Side-chain edits in a nanobody against an actinomycete regulator of polyketide synthase expression

A glutamine near the end of a helix offers hydrogen-bonding groups amid the largely nonpolar residues at one site on the target, a regulator of polyketide synthase expression from Actinomycetes. A series of nanobody variants was ranked against this site. All structures and changes in binding came from a computational assessment of predicted interfaces, and none was measured.

Target sequence: MLARELLPERALMGDASAIVALHTDVMRPLADAGPTLIETLDAYLDCGGAIEACARKLFVHPNTVRYRLKRITDFTGRDPTQPRDAYVLRVAATVGQLNYPTPH

Starting nanobody: EVQLVESGGGLVQPGGSLTLSCAASGSISSMKNLAWYRQAPGKKRELVAGIVPGIGTVYADSVKGRFTISRDNAKNSVYLQMNSLRAEDTAVYYCAVMLGLRPNSLHWGQGTLVTVSS

Folding the sequences together gives this model.
Amino acid sequence: MLARELLPERALMGDASAIVALHTDVMRPLADAGPTLIETLDAYLDCGGAIEACARKLFVHPNTVRYRLKRITDFTGRDPTQPRDAYVLRVAATVGQLNYPTPH
Amino acid sequence: EVQLVESGGGLVQPGGSLTLSCAASGSISSMKNLAWYRQAPGKKRELVAGIVPGIGTVYADSVKGRFTISRDNAKNSVYLQMNSLRAEDTAVYYCAVMLGLRPNSLHWGQGTLVTVSS
Repeated sequence: MLARELLPERALMGDASAIVALHTDVMRPLADAGPTLIETLDAYLDCGGAIEACARKLFVHPNTVRYRLKRITDFTGRDPTQPRDAYVLRVAATVGQLNYPTPH
Repeated sequence: EVQLVESGGGLVQPGGSLTLSCAASGSISSMKNLAWYRQAPGKKRELVAGIVPGIGTVYADSVKGRFTISRDNAKNSVYLQMNSLRAEDTAVYYCAVMLGLRPNSLHWGQGTLVTVSS
């Protein structure tokens, strides 16, 4: 039995229910909150979890980054500062965009 | 603004090989995801292959083992090597690049036609 804790692995293997669950649990809440949280998540993950580097990239104070990471946790139930949750968030965003593309 | 130019499409026999190229106007070394999609007549556009930084490559089941996506940062290009081509691979192939994680960050090229026919 593959539980919710294996959602990223299931989604990468093409499990449609896992892809939908990641989209619903992660991507929809972040998209509905506007662009700021997902942009912050993007920068944070690119910086390898370094808050001060992320803050410099976004041109904000490190406390603003900490606040936004807390908001990401509140909306998605996944804490970007925890390695497993960061992986879940990265897979959700990637798989969501690849499987739900919108024309530009 | 990112601009994408696909090339390498054409007519090829079943069992043959073809390499598609996509030249980007911006650096692809900092881009989030790179992907190839295809659209056959009367069908929805579908993901063919993607490069996902920090995770690896993903492929549609229908092309696994036959297609390989790659990139060349020095040439600012992404490629799709297509081997063992079949008639069902006939489609317009689109290069796509994702500049961020937002749903509307996906940018498309104009497409290049691949026809697999005897």

Residues were numbered sequentially along each chain, without an antibody numbering scheme. At the start, the binder's CDR3 loop lay against that glutamine, target Gln97. Lys32 in CDR1 formed salt bridges with target Asp42 and Asp46, while CDR2 covered a patch around target Leu12.

The first trial made the CDR3 edit Met98→His, which was predicted to boost binding. The methionine had rested against target Gln97 and Leu98, whereas the histidine reached only Gln97. The contacts did not explain the gain. The edit was carried forward.

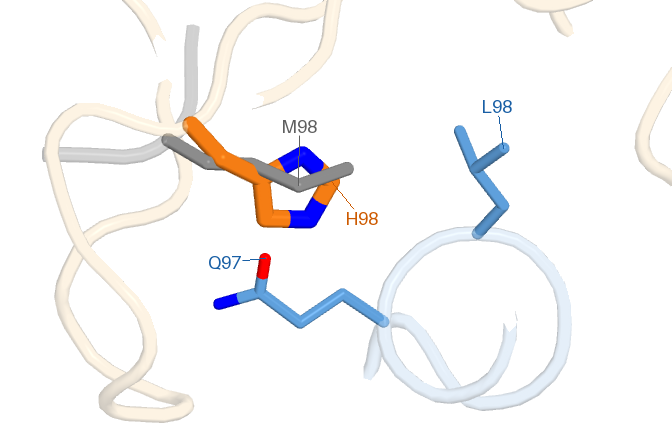
Met98→His is shown beside target Gln97 and Leu98, with the old side chain gray, the new one orange and target residues blue. Each close-up shows one of several predicted models, with close polar atoms joined by dashes; the text follows the consensus of the predictions, so the two can differ.

For Leu106→Trp, also in CDR3, predicted affinity fell far below that of the best design so far. The leucine had lain against target Pro101, but the variant could not be placed reliably on the target. The rigid indole may have been too bulky for this spot, and leucine stayed.

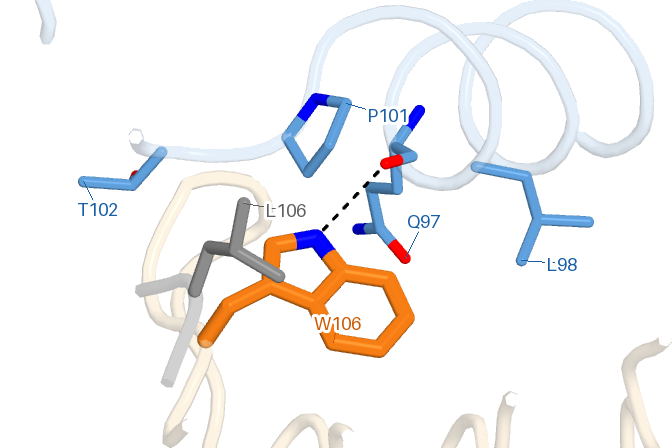
Leu106→Trp is shown with target Gln97, Leu98, Pro101 and Thr102.

In the modelled complex, the CDR1 variant Asn33→Ala bound more favorably than the best design so far. The asparagine had touched target Thr94 and Leu98 and hydrogen-bonded to Gln97 and the Thr94 backbone. Alanine kept only the Leu98 contact, while binder Val58 gained one with target Val95. Burying an amide strips it of water, and its hydrogen bonds here perhaps did not repay that cost. Ala33 was adopted.

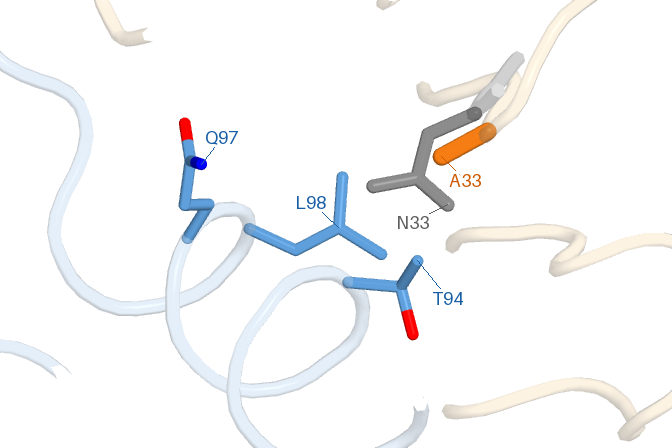
Asn33→Ala is shown with target Thr94, Gln97 and Leu98.

With Leu101→Lys installed in CDR3, the nanobody was expected to be a far inferior binder. Leucine had nestled among target Ile38, Asp42 and Ala93, its backbone hydrogen-bonded to Asp42 and Gln97. Lysine merely grazed target Glu39, and binder Arg102 lost its salt bridge to that residue. Despite the acids nearby, the position seemed to need a nonpolar side chain, and the edit was dropped.

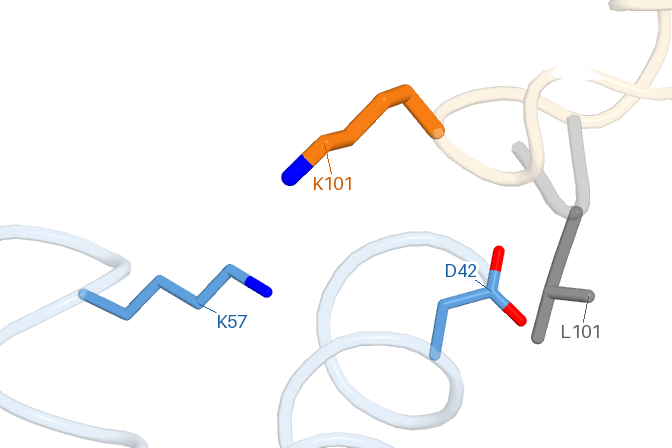
Leu101→Lys is shown with target Asp42 and Lys57, the old binder overlaid on the new pose.

The CDR2 edit Val58→Ile did not appreciably alter predicted binding. Both side chains touched target Leu12, and isoleucine exchanged target Val95 for Leu98. One nonpolar contact apparently made up for the other, and valine remained.

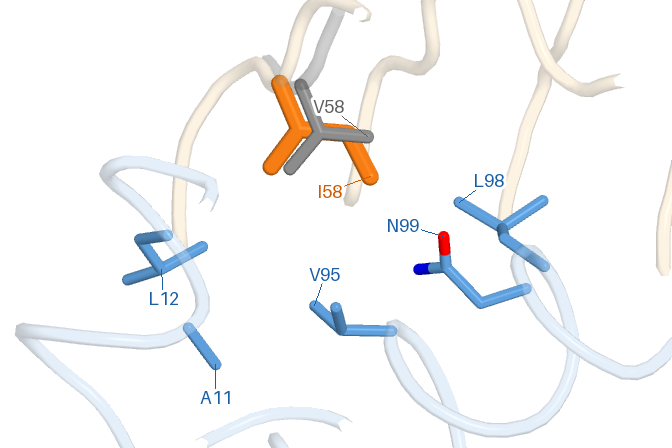
Val58→Ile is shown with target Ala11, Leu12, Val95, Leu98 and Asn99.

The next trial paired Pro53→Leu in CDR2 with Leu101→Phe, and computed affinity diminished relative to the best design so far. Neither residue at binder position 53 made a lasting contact. Phenylalanine kept the backbone hydrogen bonds but left target Ile38 for Leu41 and Leu45, and binder Val58 lost target Val95. The ring may have fitted less well than leucine, although the trial did not separate the two edits. Neither was kept.

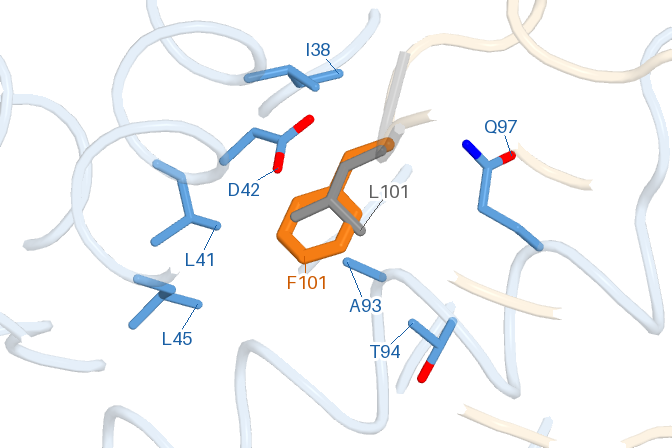
Leu101→Phe is shown among target residues including Ile38, Leu41, Asp42, Leu45 and Ala93.

Modelled with the target, the Leu101→Arg variant bound far less favorably than the best design so far. Arginine held none of the leucine's contacts, and binder Lys32 lost its salt bridge to target Asp42. As with lysine, a long, charged side chain appeared unable to replace nonpolar packing, so Leu101 stayed.

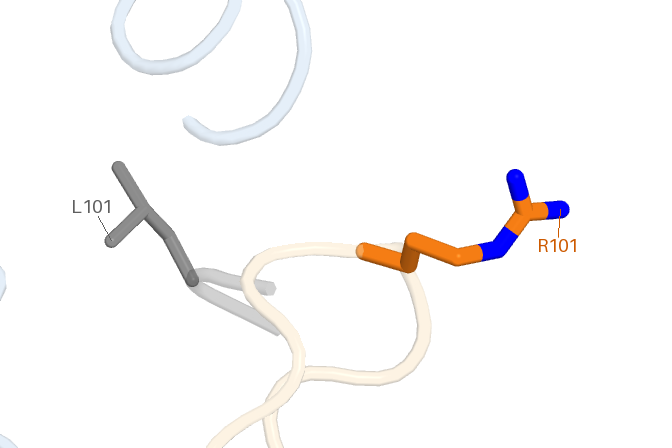
Leu101→Arg is shown with the old binder overlaid on the new pose.

With His98→Met, Gly100→Tyr, Pro103→Gln and Leu106→Lys installed together in CDR3, the nanobody was predicted to be a superior binder. Methionine added target Thr94 to the histidine's Gln97 contact, and lysine traded packing against target Pro101 for a hydrogen bond to the Gln97 backbone. The tyrosine, like the glycine before it, only brushed the target, and the glutamine made glancing contacts where proline had met target Thr102. No single edit could be credited, and all four were carried forward.

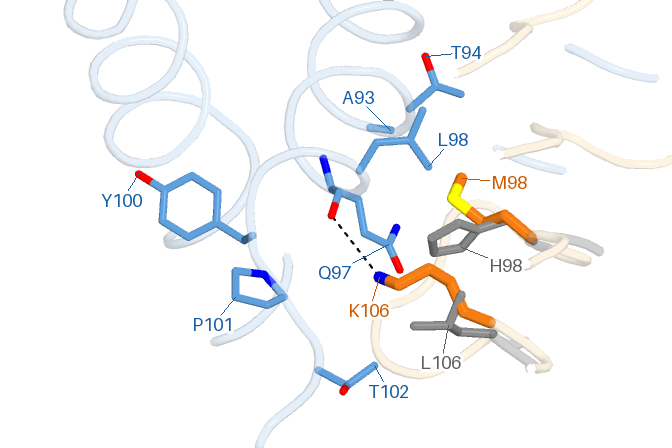
Leu106→Lys and His98→Met are shown with target residues including Thr94, Gln97, Leu98 and Pro101.

In this binder, Gly50→Phe in CDR2 with Arg102→Tyr in CDR3 sharply reduced predicted binding. Phenylalanine pressed against target Leu98, which glycine had scarcely reached, and tyrosine added target Glu39 and Asp42 to the arginine's Ile38 contact. However, binder Leu47 lost target Leu98, and binder Leu101 lost target Ile38. The rings may have displaced neighbors better suited to those surfaces, and both edits were discarded.

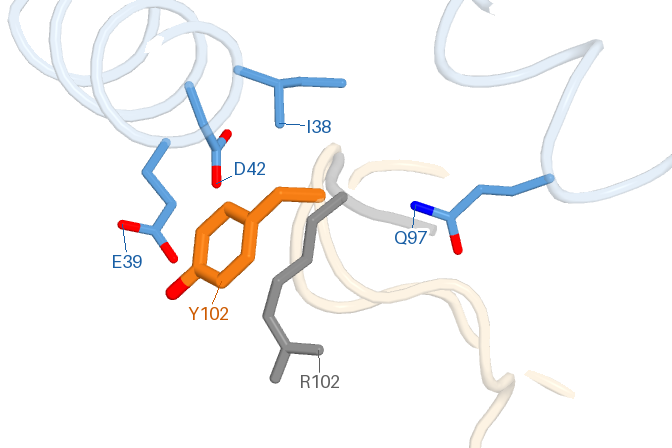
Arg102→Tyr is shown with target Ile38, Glu39, Asp42 and Gln97.

For the reversal Gln103→Pro, computed affinity stayed near that of the best design so far. Both residues only skimmed the target around Ala31 and Gln97, although binder Lys106 gained a contact with target Leu98. The glutamine had therefore probably contributed little to the earlier gain, but it was left in place.

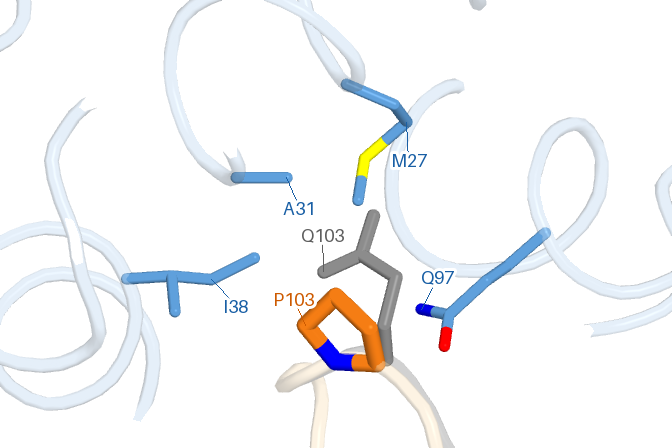
Gln103→Pro is shown with target Met27, Ala31, Ile38 and Gln97.

In the calculations, a variant combining Val52→Trp and Val58→Pro in CDR2 with Tyr100→Asp and Leu101→Ser in CDR3 bound far less favorably than the best design so far. The valines had covered target Thr94, Leu12 and Val95, and the leucine had sat by target Ile38 and Ala93. No dependable arrangement emerged for the variant. Lost nonpolar packing and a new negative charge near target Asp42 were plausible causes, but could not be told apart. None of the edits was kept.

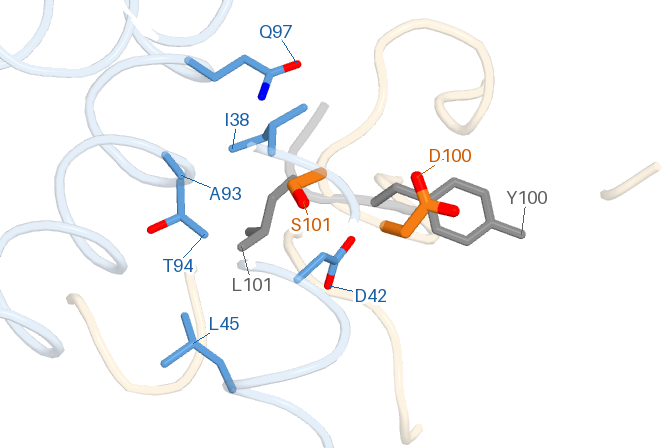
Leu101→Ser and Tyr100→Asp are overlaid on the earlier design's pose, with target residues including Ile38, Asp42, Ala93 and Gln97.

With Val58→Ile installed again, now alongside the revised CDR3, the nanobody was expected to be a roughly equivalent binder. Isoleucine kept target Leu12 and lost Val95. The extra carbon again offered no evident advantage, and valine stayed.

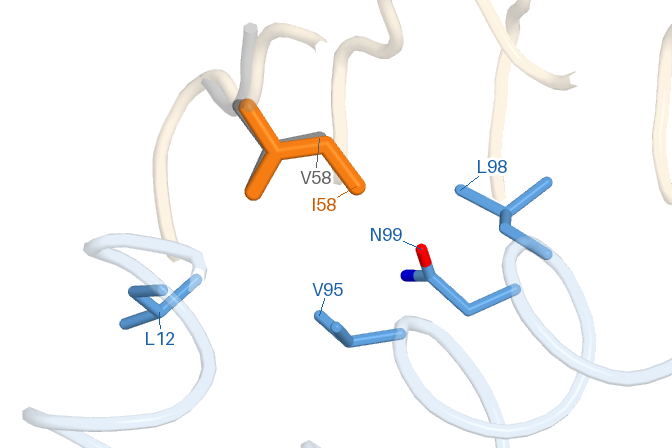
Val58→Ile is shown with target Leu12, Val95, Leu98 and Asn99.

Together, the CDR3 edits Asn104→Gly and Lys106→Leu boosted predicted binding. The asparagine had hardly engaged the target, whereas the glycine backbone hydrogen-bonded to target Gln97 and the backbone of Pro101. Leucine gave up the lysine's hydrogen bond and again lay against target Pro101. Elsewhere, binder Met98 reached target Leu98, the backbone of binder Tyr100 bonded to target Gln97, and binder Gln103 bonded to the backbone of the target's own Tyr100. Glycine's flexibility may have let the loop settle closer, though neither edit was tested alone. Both were adopted.

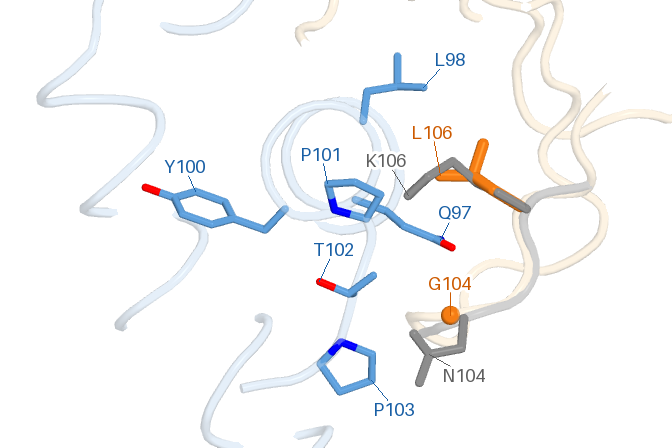
Lys106→Leu and Asn104→Gly are shown with target residues including Gln97, Leu98, Tyr100 and Pro101.

For Ser105→Leu in CDR3, modelled affinity dropped far below that of the best design so far. Serine had hydrogen-bonded to target Gln97 through both backbone and side chain, while leucine lay against target His104 instead. The whole binder shifted, and its Lys32 gained target Ala93 and Thr94 but lost the Asp46 salt bridge. Binder Ile55 and Met98 also lost contacts. The small hydroxyl side chain probably helped to seat the loop, and serine was retained.

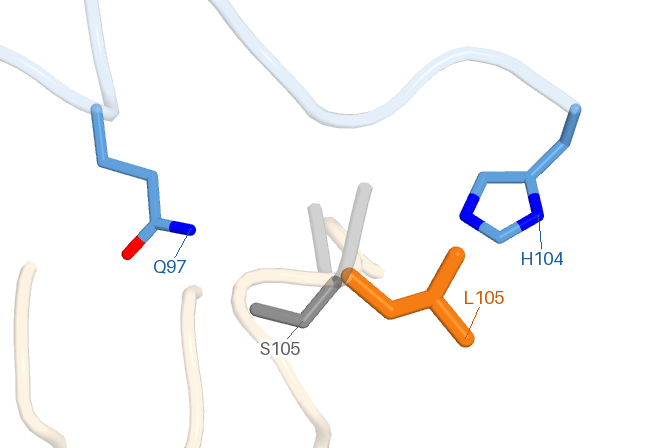
Ser105→Leu is shown with target Gln97 and His104.

In the predicted complex, the CDR2 variant Ile55→Gly bound less favorably than the best design so far. Isoleucine had spanned target Leu12, Tyr87, Arg90 and Val91, none of which glycine held. Binder Pro53 picked up target Arg90 and Thr94, apparently too little to compensate, so Ile55 stayed.

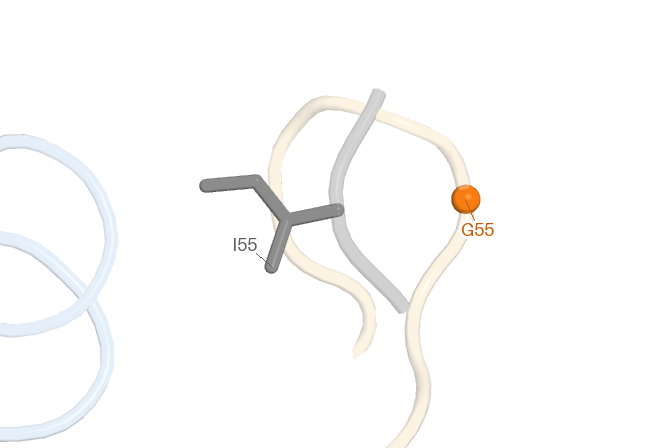
Ile55→Gly is shown with the old binder overlaid on the new pose.

With Val58→Leu, Leu101→Ile, Arg102→Asn and Gly104→Thr installed, the nanobody was predicted to be an inferior binder. Leu58 met target Val95 in place of Leu12. Ile101 kept the leucine's packing but not its backbone hydrogen bonds, and Asn102 lacked the arginine's salt bridge to target Glu39. Thr104 bonded to target Thr102 instead of Gln97 and Pro101. The thinning of hydrogen bonds around target Gln97 was a likely cause, though no one edit could be blamed, and all were dropped.

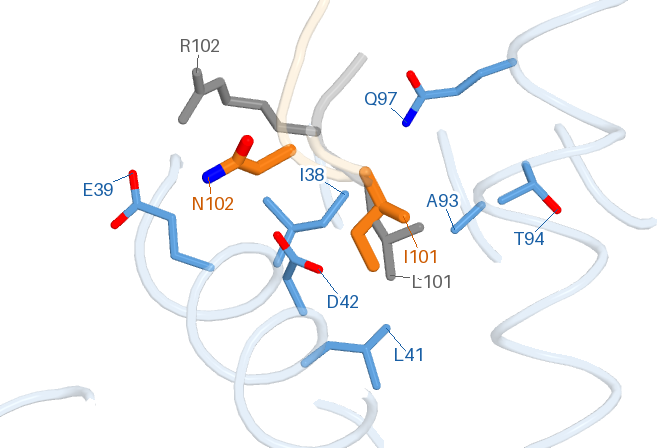
Leu101→Ile and Arg102→Asn are shown with target residues including Ile38, Glu39, Asp42, Ala93 and Gln97.

The best design overall was thus the one reached with Asn104→Gly and Lys106→Leu. It differed from the start by Asn33→Ala, Gly100→Tyr, Pro103→Gln and Asn104→Gly, since positions 98 and 106 had returned to their original residues. It was predicted to bind far better than the start, with a confidently modelled interface.

Final nanobody: EVQLVESGGGLVQPGGSLTLSCAASGSISSMKALAWYRQAPGKKRELVAGIVPGIGTVYADSVKGRFTISRDNAKNSVYLQMNSLRAEDTAVYYCAVMLYLRQGSLHWGQGTLVTVSS

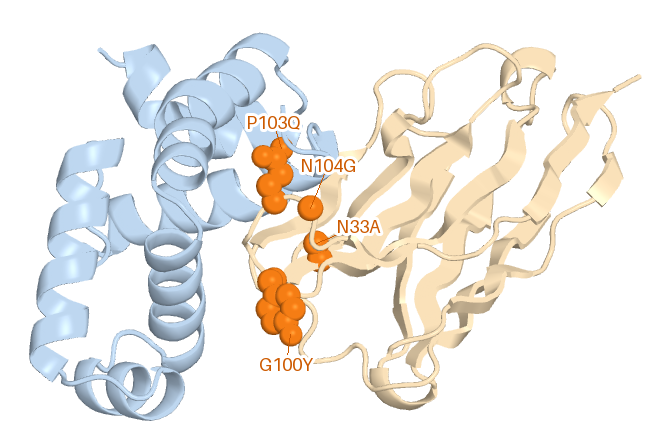
The final complex is shown with the target pale blue, the binder pale orange and side chains that differ from the start as orange spheres.

The predictions favored a CDR3 that surrounded target Gln97 with hydrogen bonds, from the backbone of binder residues 100, 101, 102, 104 and 105 and from the Ser105 hydroxyl. The preferred loop had small residues at 104 and 105, leucine at 101 against target Ile38 and Ala93, and leucine at 106 against target Pro101. Around it, the favored design placed Ile55 on the patch by target Leu12 and a small Ala33 beside target Leu98, while its Lys32 and Arg102 paired with the target's acids. Valine and isoleucine served about equally at binder position 58. The predictions disfavored a positive charge at binder position 101, leucine at 105, tryptophan at 106 and loss of the side chain at 55, as well as aromatic rings introduced together at 50 and 102.